# Mutating a minibinder against ribosomal protein bS6

The starting design was a helical minibinder of 67 residues, docked mainly through its fourth helix against the strands and a neighbouring loop of its target. That target was small ribosomal subunit protein bS6 from Candidatus Coatesbacteria, or possibly one domain of it. Every structure and every judgment about binding here came from prediction, and none was measured.

Target sequence: MRDYETTVVLSPELEADRLEAKLDGLRQLFGEGVEIKDQGVQKLAYPINHHTQARYLMVFHKNEPERIADIEAKLRLDESVIRFLTCRGE

Starting design: MSLVERIKKIIKSKKPPEEIKEEVKKELKSSKEPRKVAKKVIKSFEGNKELGQKALLIFIDVLQEQQ

Here is the predicted structure of the unmutated complex.
């Protein structure tokens, strides 16, 4: 088990009910004990896929290093996830 | 100038994002721990939300192009 920080950049166009479902799905994906801090919708420094805004989530989680590749593969398939970056917590 | 300081200067520049990404990618080739460098640069912009978010986006694109 190691501490990780994953930043998830979400499409700003999620309606409230879809956002809650997305957050629940992320909690299941990252596992027990995950903490998600919703930083809200923020202006992007430059447009990505015609988006000028995106929702930023800071995800603090504990996982075996072997699970990180699977977690990121699933994030990569999620159409509402514009970008993500995982760093080891310290 | 340190690697972290060189990358900070590149990110602060007014160049187009694609040029900034290429310059950051070039600088990171000299590092054995590019994700650690990225974390340091992003933290160094603490107190400047716009530059911190810009740095994050740049590093995401640069680091995700690993093949």
């Amino acid at each position: 088990m190691r501490d990780y920080e994953t930043t998830v950049v979400l499409s700003p166009e999620l309606e409230a009910d879809r956002l809650e479902a997305k957050l629940d799905g992320l909690r299941q994906l990252f596992g027990e004990g995950v903490e998600i801090k919703d930083q809200g919708v923020q202006k992007l420094a430059y447009p990505i896929n015609h988006h000028t805004q995106a929702r930023y989530l800071m995800v603090f989680h504990k996982n075996e290093p072997e699970r990180i590749a699977d977690i990121e593969a699933k994030l990569r398939l999620d159409e509402s996830v514009i970008r993500f970056l995982t760093c080891r917590g310290e | 100038m340190s690697l972290v300081e060189r990358i900070k200067k590149i990110i602060k520049s007014k160049k187009p994002p694609e040029e900034i990404k290429e310059e950051v990618k070039k600088e990171l080739k000299s590092s054995k721990e590019p994700r650690k460098v990225a974390k340091k640069v992003i933290k160094s912009f603490e107190g400047n939300k716009e530059l911190g978010q810009k740095a994050l986006l740049i590093f995401i694109d640069v680091l995700q192009e690993q093949q």

On binder helix 4, L57 nestled among target loop residues L44, Y46 and I48 and made a backbone hydrogen bond to Y46. Binder L56 rested on target T7 and Y56, while binder I60 covered target R83, F84 and L85. Polar contacts flanked this hydrophobic centre: binder Q53 hydrogen-bonded to target Q42, binder D61 formed a salt bridge with target R83, and binder Q64 bonded to the backbone of target F84.

Binder P17, K21 and I58 gathered around target Y46, and binder K54 leaned on target A45. From binder helix 3, R35 and K39 hydrogen-bonded to the target backbone at T86 and R88, respectively. Each mutant was built on and compared with the best design up to that point, called the template.

## E46S

E46S had a neutral predicted effect. Neither glutamate nor serine at this binder loop position held a lasting contact with the target. Elsewhere, binder L57 slipped off target L44 at no evident cost. The starting design remained the template.

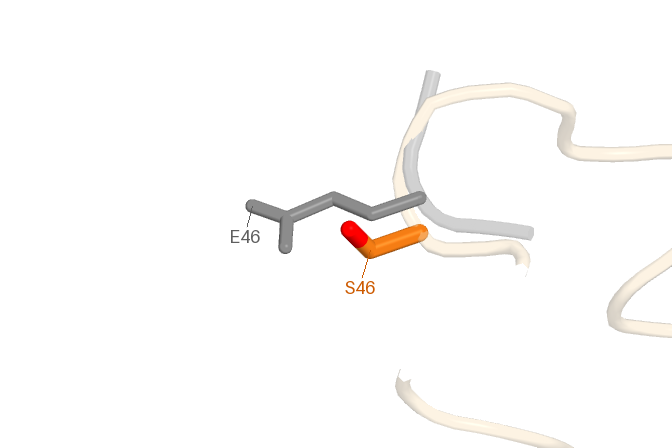
E46S is shown with the old side chain in gray and the new in orange, with no target residue (blue in these close-ups) near enough to draw. In every panel, a dashed line is a polar contact in that particular model; some don't hold up in repeat predictions, and the text doesn't count them.

## K12S

By the model, K12S was about as likely to bind as the template, and it was not kept. This position on binder helix 1 made no stable target contact before or after, so removing its positive charge apparently took nothing from the interface.

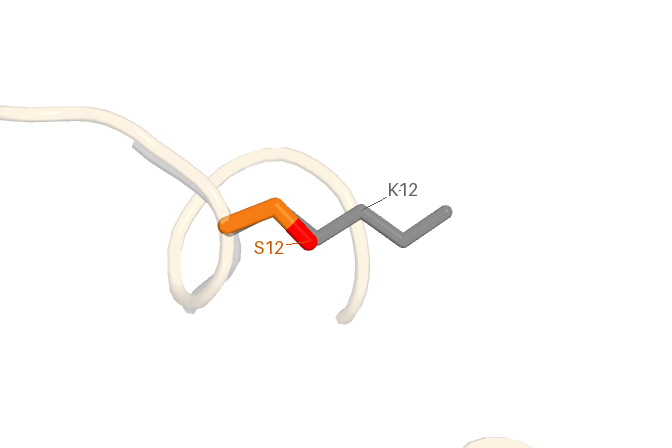
K12S is shown with no target residue close enough to appear.

## R35K

R35K left the predicted chance of binding essentially unchanged. On binder helix 3, lysine reproduced the hydrogen bond that arginine had made to the backbone of target T86. Both are long, positively charged donors, which probably let one stand in for the other. The template kept R35.

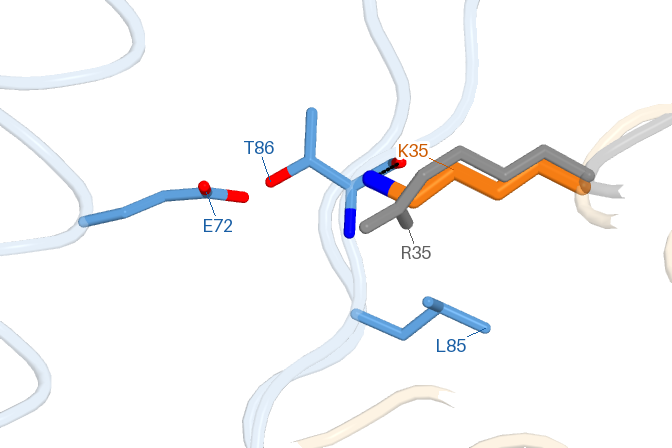
R35K is shown beside target E72, L85 and T86.

## L57A+D61L

The double mutant L57A+D61L was far less likely to bind, by the model, and was dropped. Binder L57 had filled the space beside target L44, Y46 and I48, and binder D61 had paired with target R83. The mutant could not be placed reliably, so its contacts were unknown. Lost hydrophobic bulk and lost charge on helix 4 were both plausible causes, and they could not be separated.

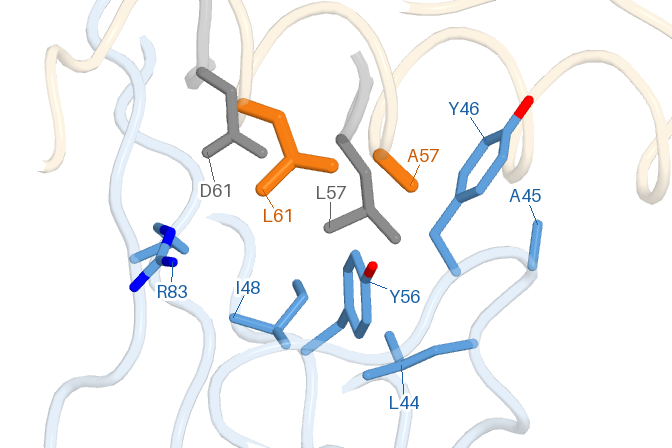
L57A+D61L is shown with target L44, A45, Y46, I48, Y56 and R83.

## K39E+L57F

For K39E+L57F the predicted effect was negative, and the template stood. No trustworthy binding geometry emerged. A glutamate side chain cannot donate the hydrogen bond that binder K39 had given to the backbone of target R88, and phenylalanine may have been too bulky for the place of binder L57 against the target loop. Either mutation could have been responsible.

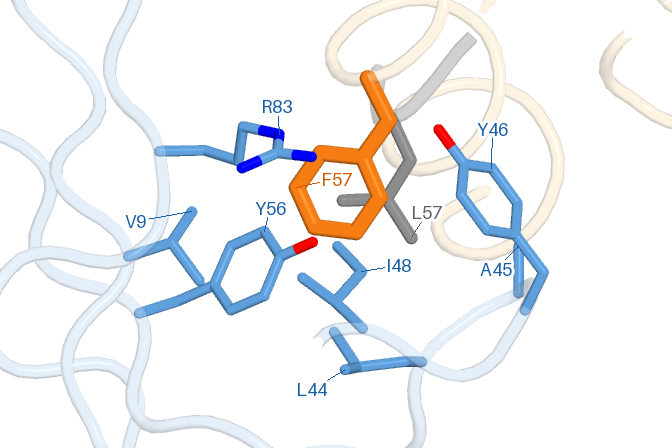
L57F is shown among target V9, L44, A45, Y46, I48, Y56 and R83.

## Q64R

Q64R made binding neither more nor less likely, by the model. Near the end of binder helix 4, the glutamine's hydrogen bond to the backbone of target F84 disappeared, and the arginine sat close to the similarly charged target R83. That looked unfavourable, but a flexible side chain at a helix end may accommodate such a neighbour. The mutation was not adopted.

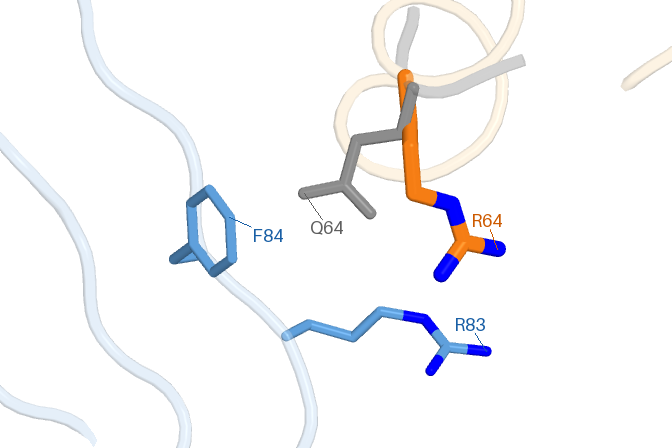
Q64R is shown next to target R83 and F84.

## K26Q

The predicted effect of K26Q was negligible, so the template was unchanged. Neither side chain at this site on binder helix 2 touched the target consistently, which fitted the indifference to swapping one polar residue for another.

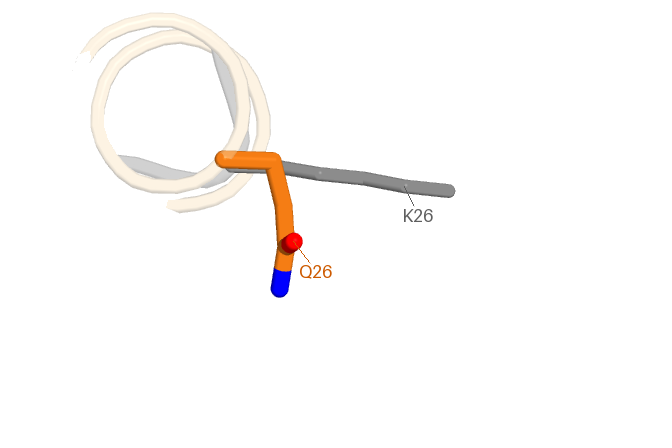
K26Q is shown without target residues, as none lay within drawing range.

## P17E+D61P

P17E+D61P had a strongly negative predicted effect and was discarded. Binder P17, on helix 2, had rested against target Y46, and binder D61 had formed the salt bridge with target R83. The mutant found no dependable position on the target. Proline removed the charge at position 61 and may have distorted helix 4, though the glutamate at 17 could also have contributed.

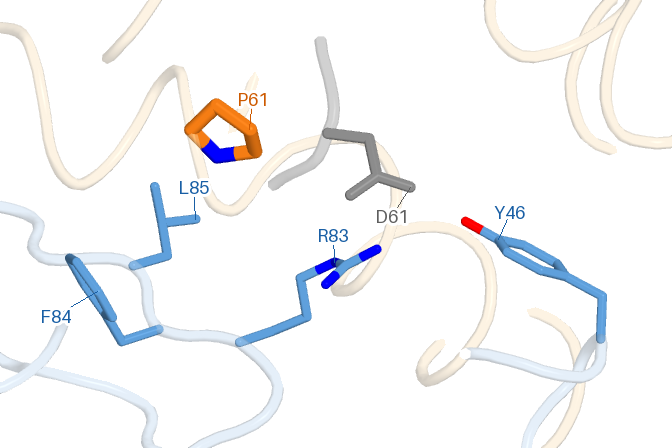
D61P is shown with the mutant laid onto the template's pose, beside target Y46, R83, F84 and L85.

## Q64Y

Q64Y was more likely to bind, by the model, and became the template. Binder Q64 had hydrogen-bonded to the backbone of target F84, whereas the tyrosine formed no persistent target contact in this structure. The contacts therefore did not explain the gain.

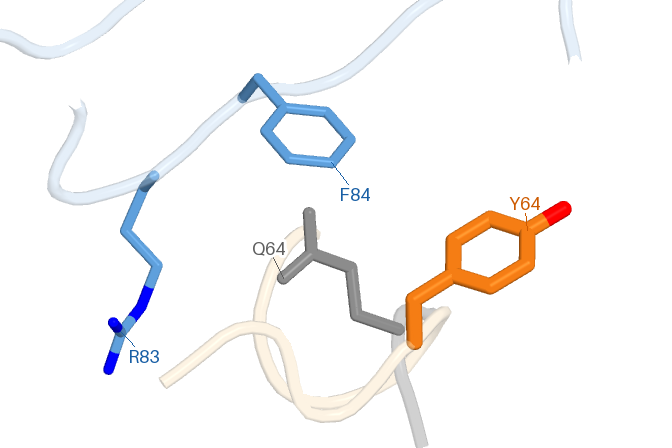
Q64Y is shown near target R83 and F84.

## Q53S

The predicted effect of Q53S was strongly positive, and the mutation was carried forward. On binder helix 4, glutamine had hydrogen-bonded to target Q42 and lain against Q42 and Y56. Serine instead bonded to target Y56 and to the backbone of target A45, while binder K21 left target Y46. A short polar side chain probably suited this narrow spot between the target's loop and strand.

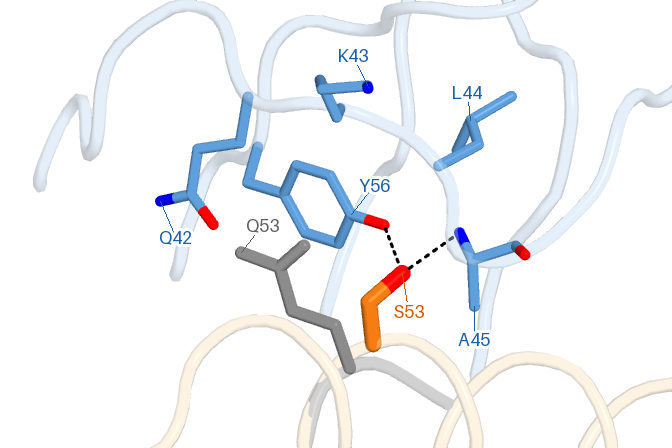
Q53S is shown with target Q42, K43, L44, A45 and Y56.

## S53M+I58Q

By the model, S53M+I58Q was much less likely to bind, and the template stayed. Methionine at binder position 53 lay against target L44 and Y56 but lacked the serine's hydrogen bonds. Further along helix 4, glutamine only grazed target Y46, where isoleucine had packed. Either loss could have mattered, and a new hydrogen bond from binder D61 to target Y46 evidently did not compensate.

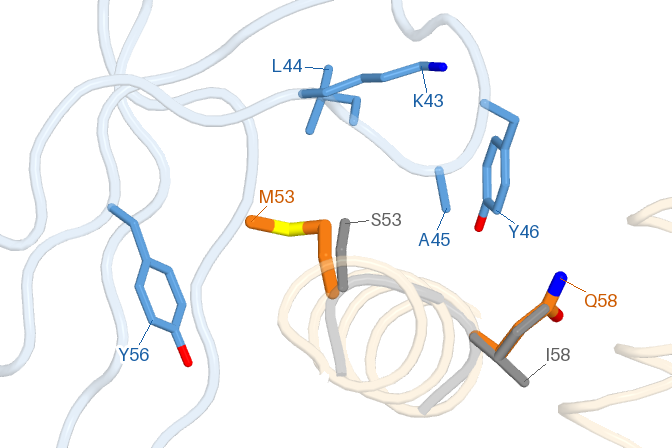
S53M+I58Q is shown with target K43, L44, A45, Y46 and Y56.

## R35Y

R35Y had a large negative predicted effect and was rejected. Tyrosine on binder helix 3 settled against target L85 and C87, giving up the hydrogen bond to the backbone of target T86 that both arginine and lysine had made. Binder S53 also lost its hydrogen bonds, and binder K39 left target C87, although binder K21, L57 and D61 gained contacts with target Y46. The position appeared to favour a flexible, positive donor over a ring.

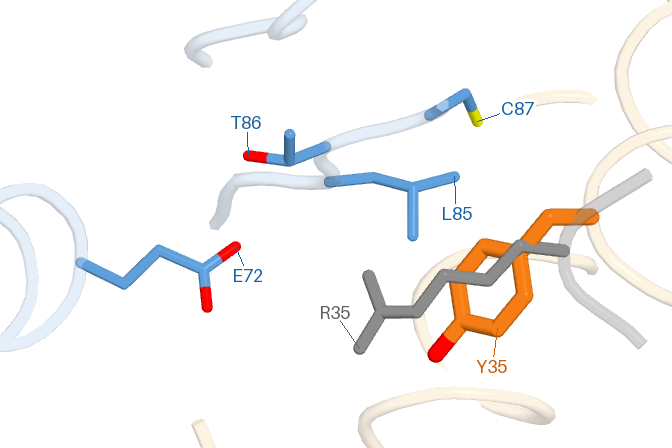
R35Y is shown beside target E72, L85, T86 and C87.

## K54L

K54L made binding more likely, by the model, and joined the template. Lysine on binder helix 4 had touched target A45, whereas leucine covered both A45 and Y46. Binder I58 lost its own contact with target Y46. A nonpolar side chain was plausibly a better match for the methyl group and aromatic ring on this target loop.

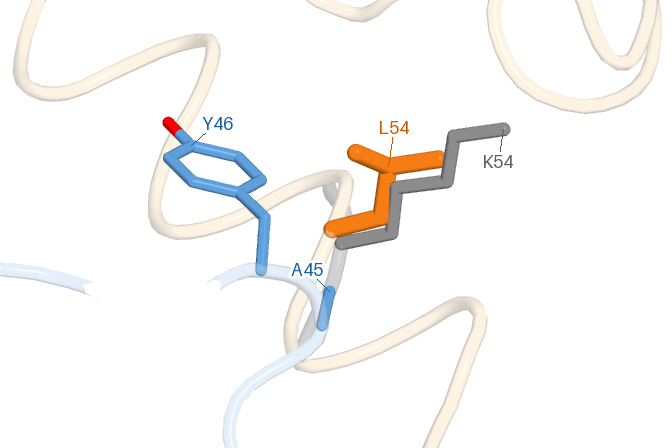
K54L is shown against target A45 and Y46.

## K49E+F59L

For K49E+F59L the predicted effect was positive, and both helix 4 mutations were kept. Binder K49 had leaned on target Q42, but the glutamate held no lasting contact, and neither did either residue at binder position 59. The binder shifted on the target: its P17 reached target A45, and its E18 and K21 reached target Y46. Binder S53 lost its hydrogen bonds, and binder K39 lost a salt bridge with target E5. The benefit may have come indirectly from this repositioning, and neither mutation could be credited alone.

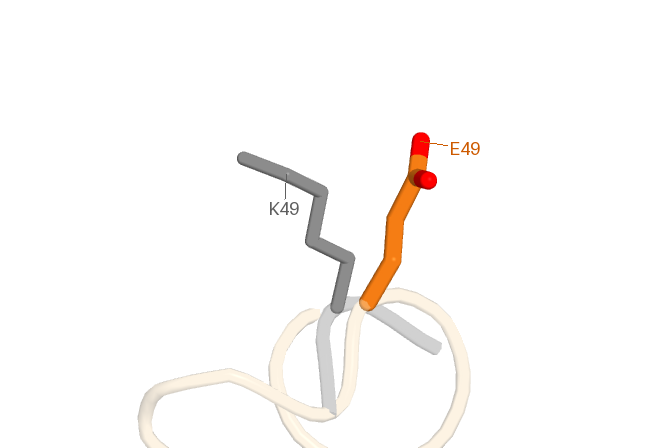
K49E is shown with the old binder laid onto the new pose and no target residue close enough to draw.

## L56I

L56I was less likely to bind, by the model, and was not retained. Both isomers packed against target Y56 from binder helix 4. However, the helix 2 contacts just gained by binder P17, E18 and K21 disappeared, while binder K39, E49 and S53 engaged target E5, Q42 and A45, respectively. Branching nearer the backbone may have nudged the binder toward its earlier position.

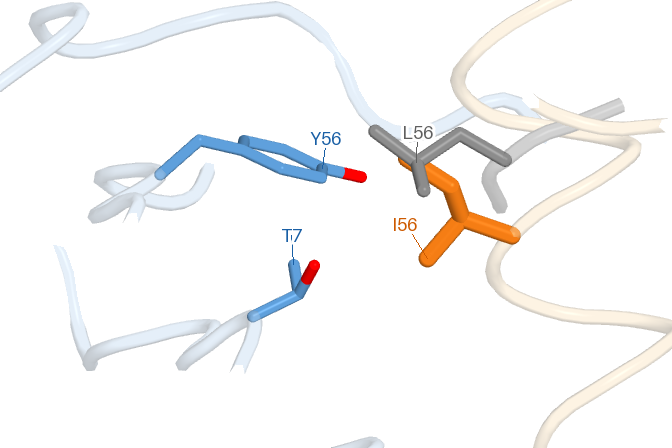
L56I is shown next to target T7 and Y56.

## E18L+Y64Q

The predicted effect of E18L+Y64Q was sharply negative, leaving the template in place. On binder helix 2, leucine touched target Y46 as glutamate had. In this template, binder Y64 lay across target R76, R83 and F84 and made a backbone hydrogen bond to R76. Glutamine still touched R83 and F84 and bonded to the F84 backbone, but lost R76. Binder I60 also left target V9, while binder L56 gained target T7. Losing the ring was a likely contributor, given the earlier benefit of Q64Y, but E18L was not tested alone.

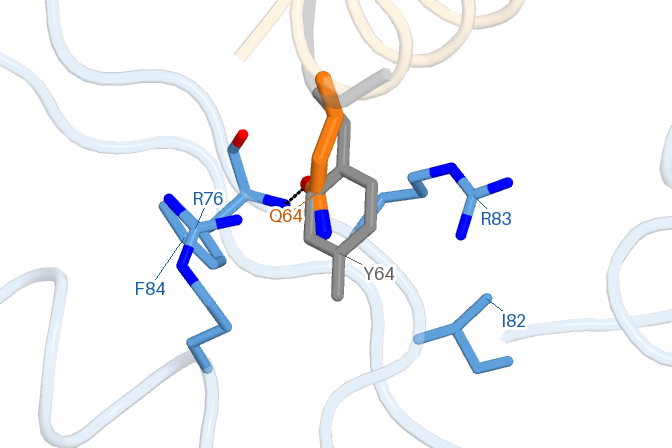
Y64Q is shown with target R76, I82, R83 and F84.

## I58F

By the model, I58F was far less likely to bind, and it was set aside. Phenylalanine on binder helix 4 met target Y46 just as isoleucine had, but binder E18 lost its contact with that residue. Binder E65 gained a salt bridge with target R83. The larger ring may have crowded the space around target Y46, although these modest contact changes did not fully explain so large a drop.

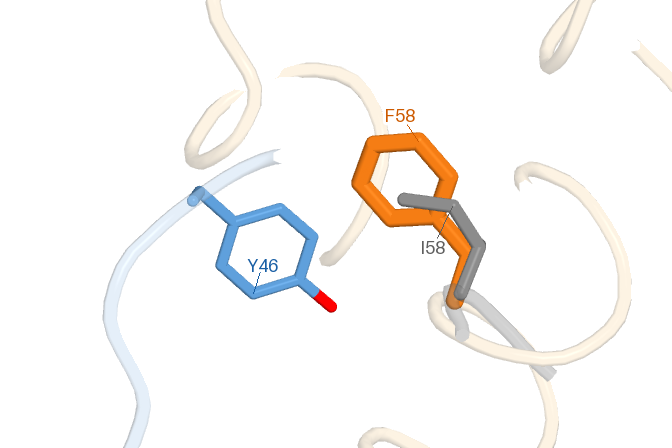
I58F is shown beside target Y46.

## D61Y+Y64D

D61Y+Y64D had a strongly negative predicted effect and was not adopted. Binder D61 had paired with target R83, hydrogen-bonded to target Y46 and packed against Y46 and I48, while binder Y64 had covered target R76, R83 and F84. Neither replacement kept a stable contact. The binder moved, losing helix 2 contacts and a salt bridge from its R35 to target E72, though its K39 and S53 regained target E5 and A45. The acid and the ring apparently could not trade places on helix 4.

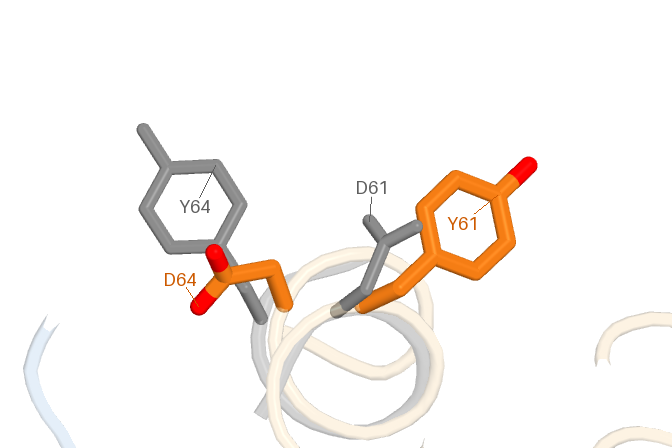
D61Y+Y64D is shown with the old binder laid onto the new pose and no target residue within drawing range.

## L57S+E65N

L57S+E65N was much less likely to bind, by the model, so the template held. Binder L57 had spanned target L44, A45 and Y46, whereas serine reached only Y46, through packing and a backbone hydrogen bond. Binder E65 had merely brushed target R83, and asparagine made no lasting contact. Among other rearrangements, binder K39 left target C87 and R88 for E5, and binder E18 left target Y46. Lost hydrophobic bulk at the centre of helix 4 seemed the likelier cause, but the two mutations were not separated.

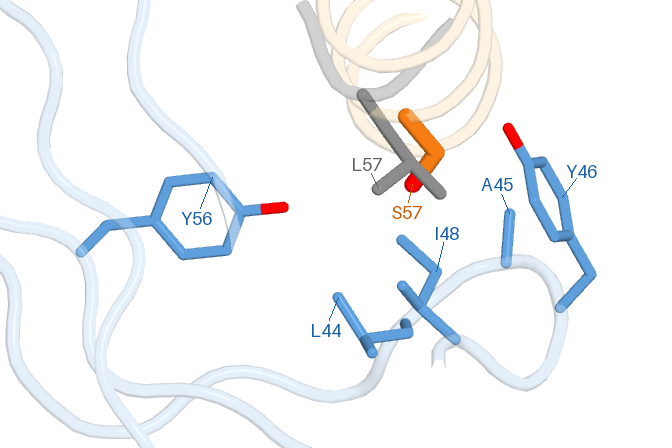
L57S is shown among target L44, A45, Y46, I48 and Y56.

## K49E+Q53S+K54L+F59L+Q64Y

The best design overall carried K49E+Q53S+K54L+F59L+Q64Y. By the model, it was far more likely to bind than the starting design, and its interface was predicted with confidence.

Final design: MSLVERIKKIIKSKKPPEEIKEEVKKELKSSKEPRKVAKKVIKSFEGNEELGSLALLILIDVLYEQQ

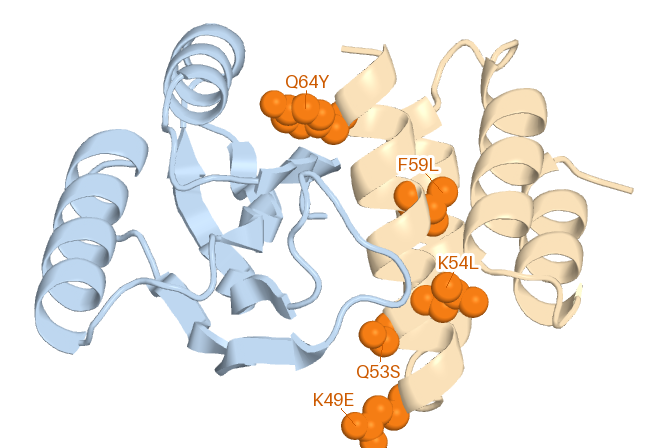
The whole final complex is shown with the target in pale blue, the binder in pale orange and the side chains that differ from the start as orange spheres.

## What the predictions favoured against bS6

The predictions favoured a helix with an aliphatic face laid between the target's strands and its Y46 loop. Binder L57 covered target L44, A45 and Y46, binder L56 and I58 met target Y56 and Y46, respectively, and binder I60, which was never mutated, spanned target T7, V9 and R83 to L85. Binder L63 added contact with target L85, and binder P17, E18 and K21 closed around target Y46.

Around that centre, the preferred binder had an acid at 61 for target R83 and Y46, and long, positive donors at 35 and 39 for the target backbone at T86 and R88, with R35 also pairing with target E72. Single mutations supported a small serine at 53, a nonpolar leucine at 54 and an aromatic tyrosine at 64, although the contacts first seen for S53 and L54 did not persist in the final pose.

The predictions argued against tyrosine at binder position 35, phenylalanine at 58 and even isoleucine at 56. Every mutant that replaced binder L57 or D61 was also less likely to bind, by the model. Each of those carried a second mutation, but together they suggested keeping the leucine against the target loop and the aspartate opposite target R83.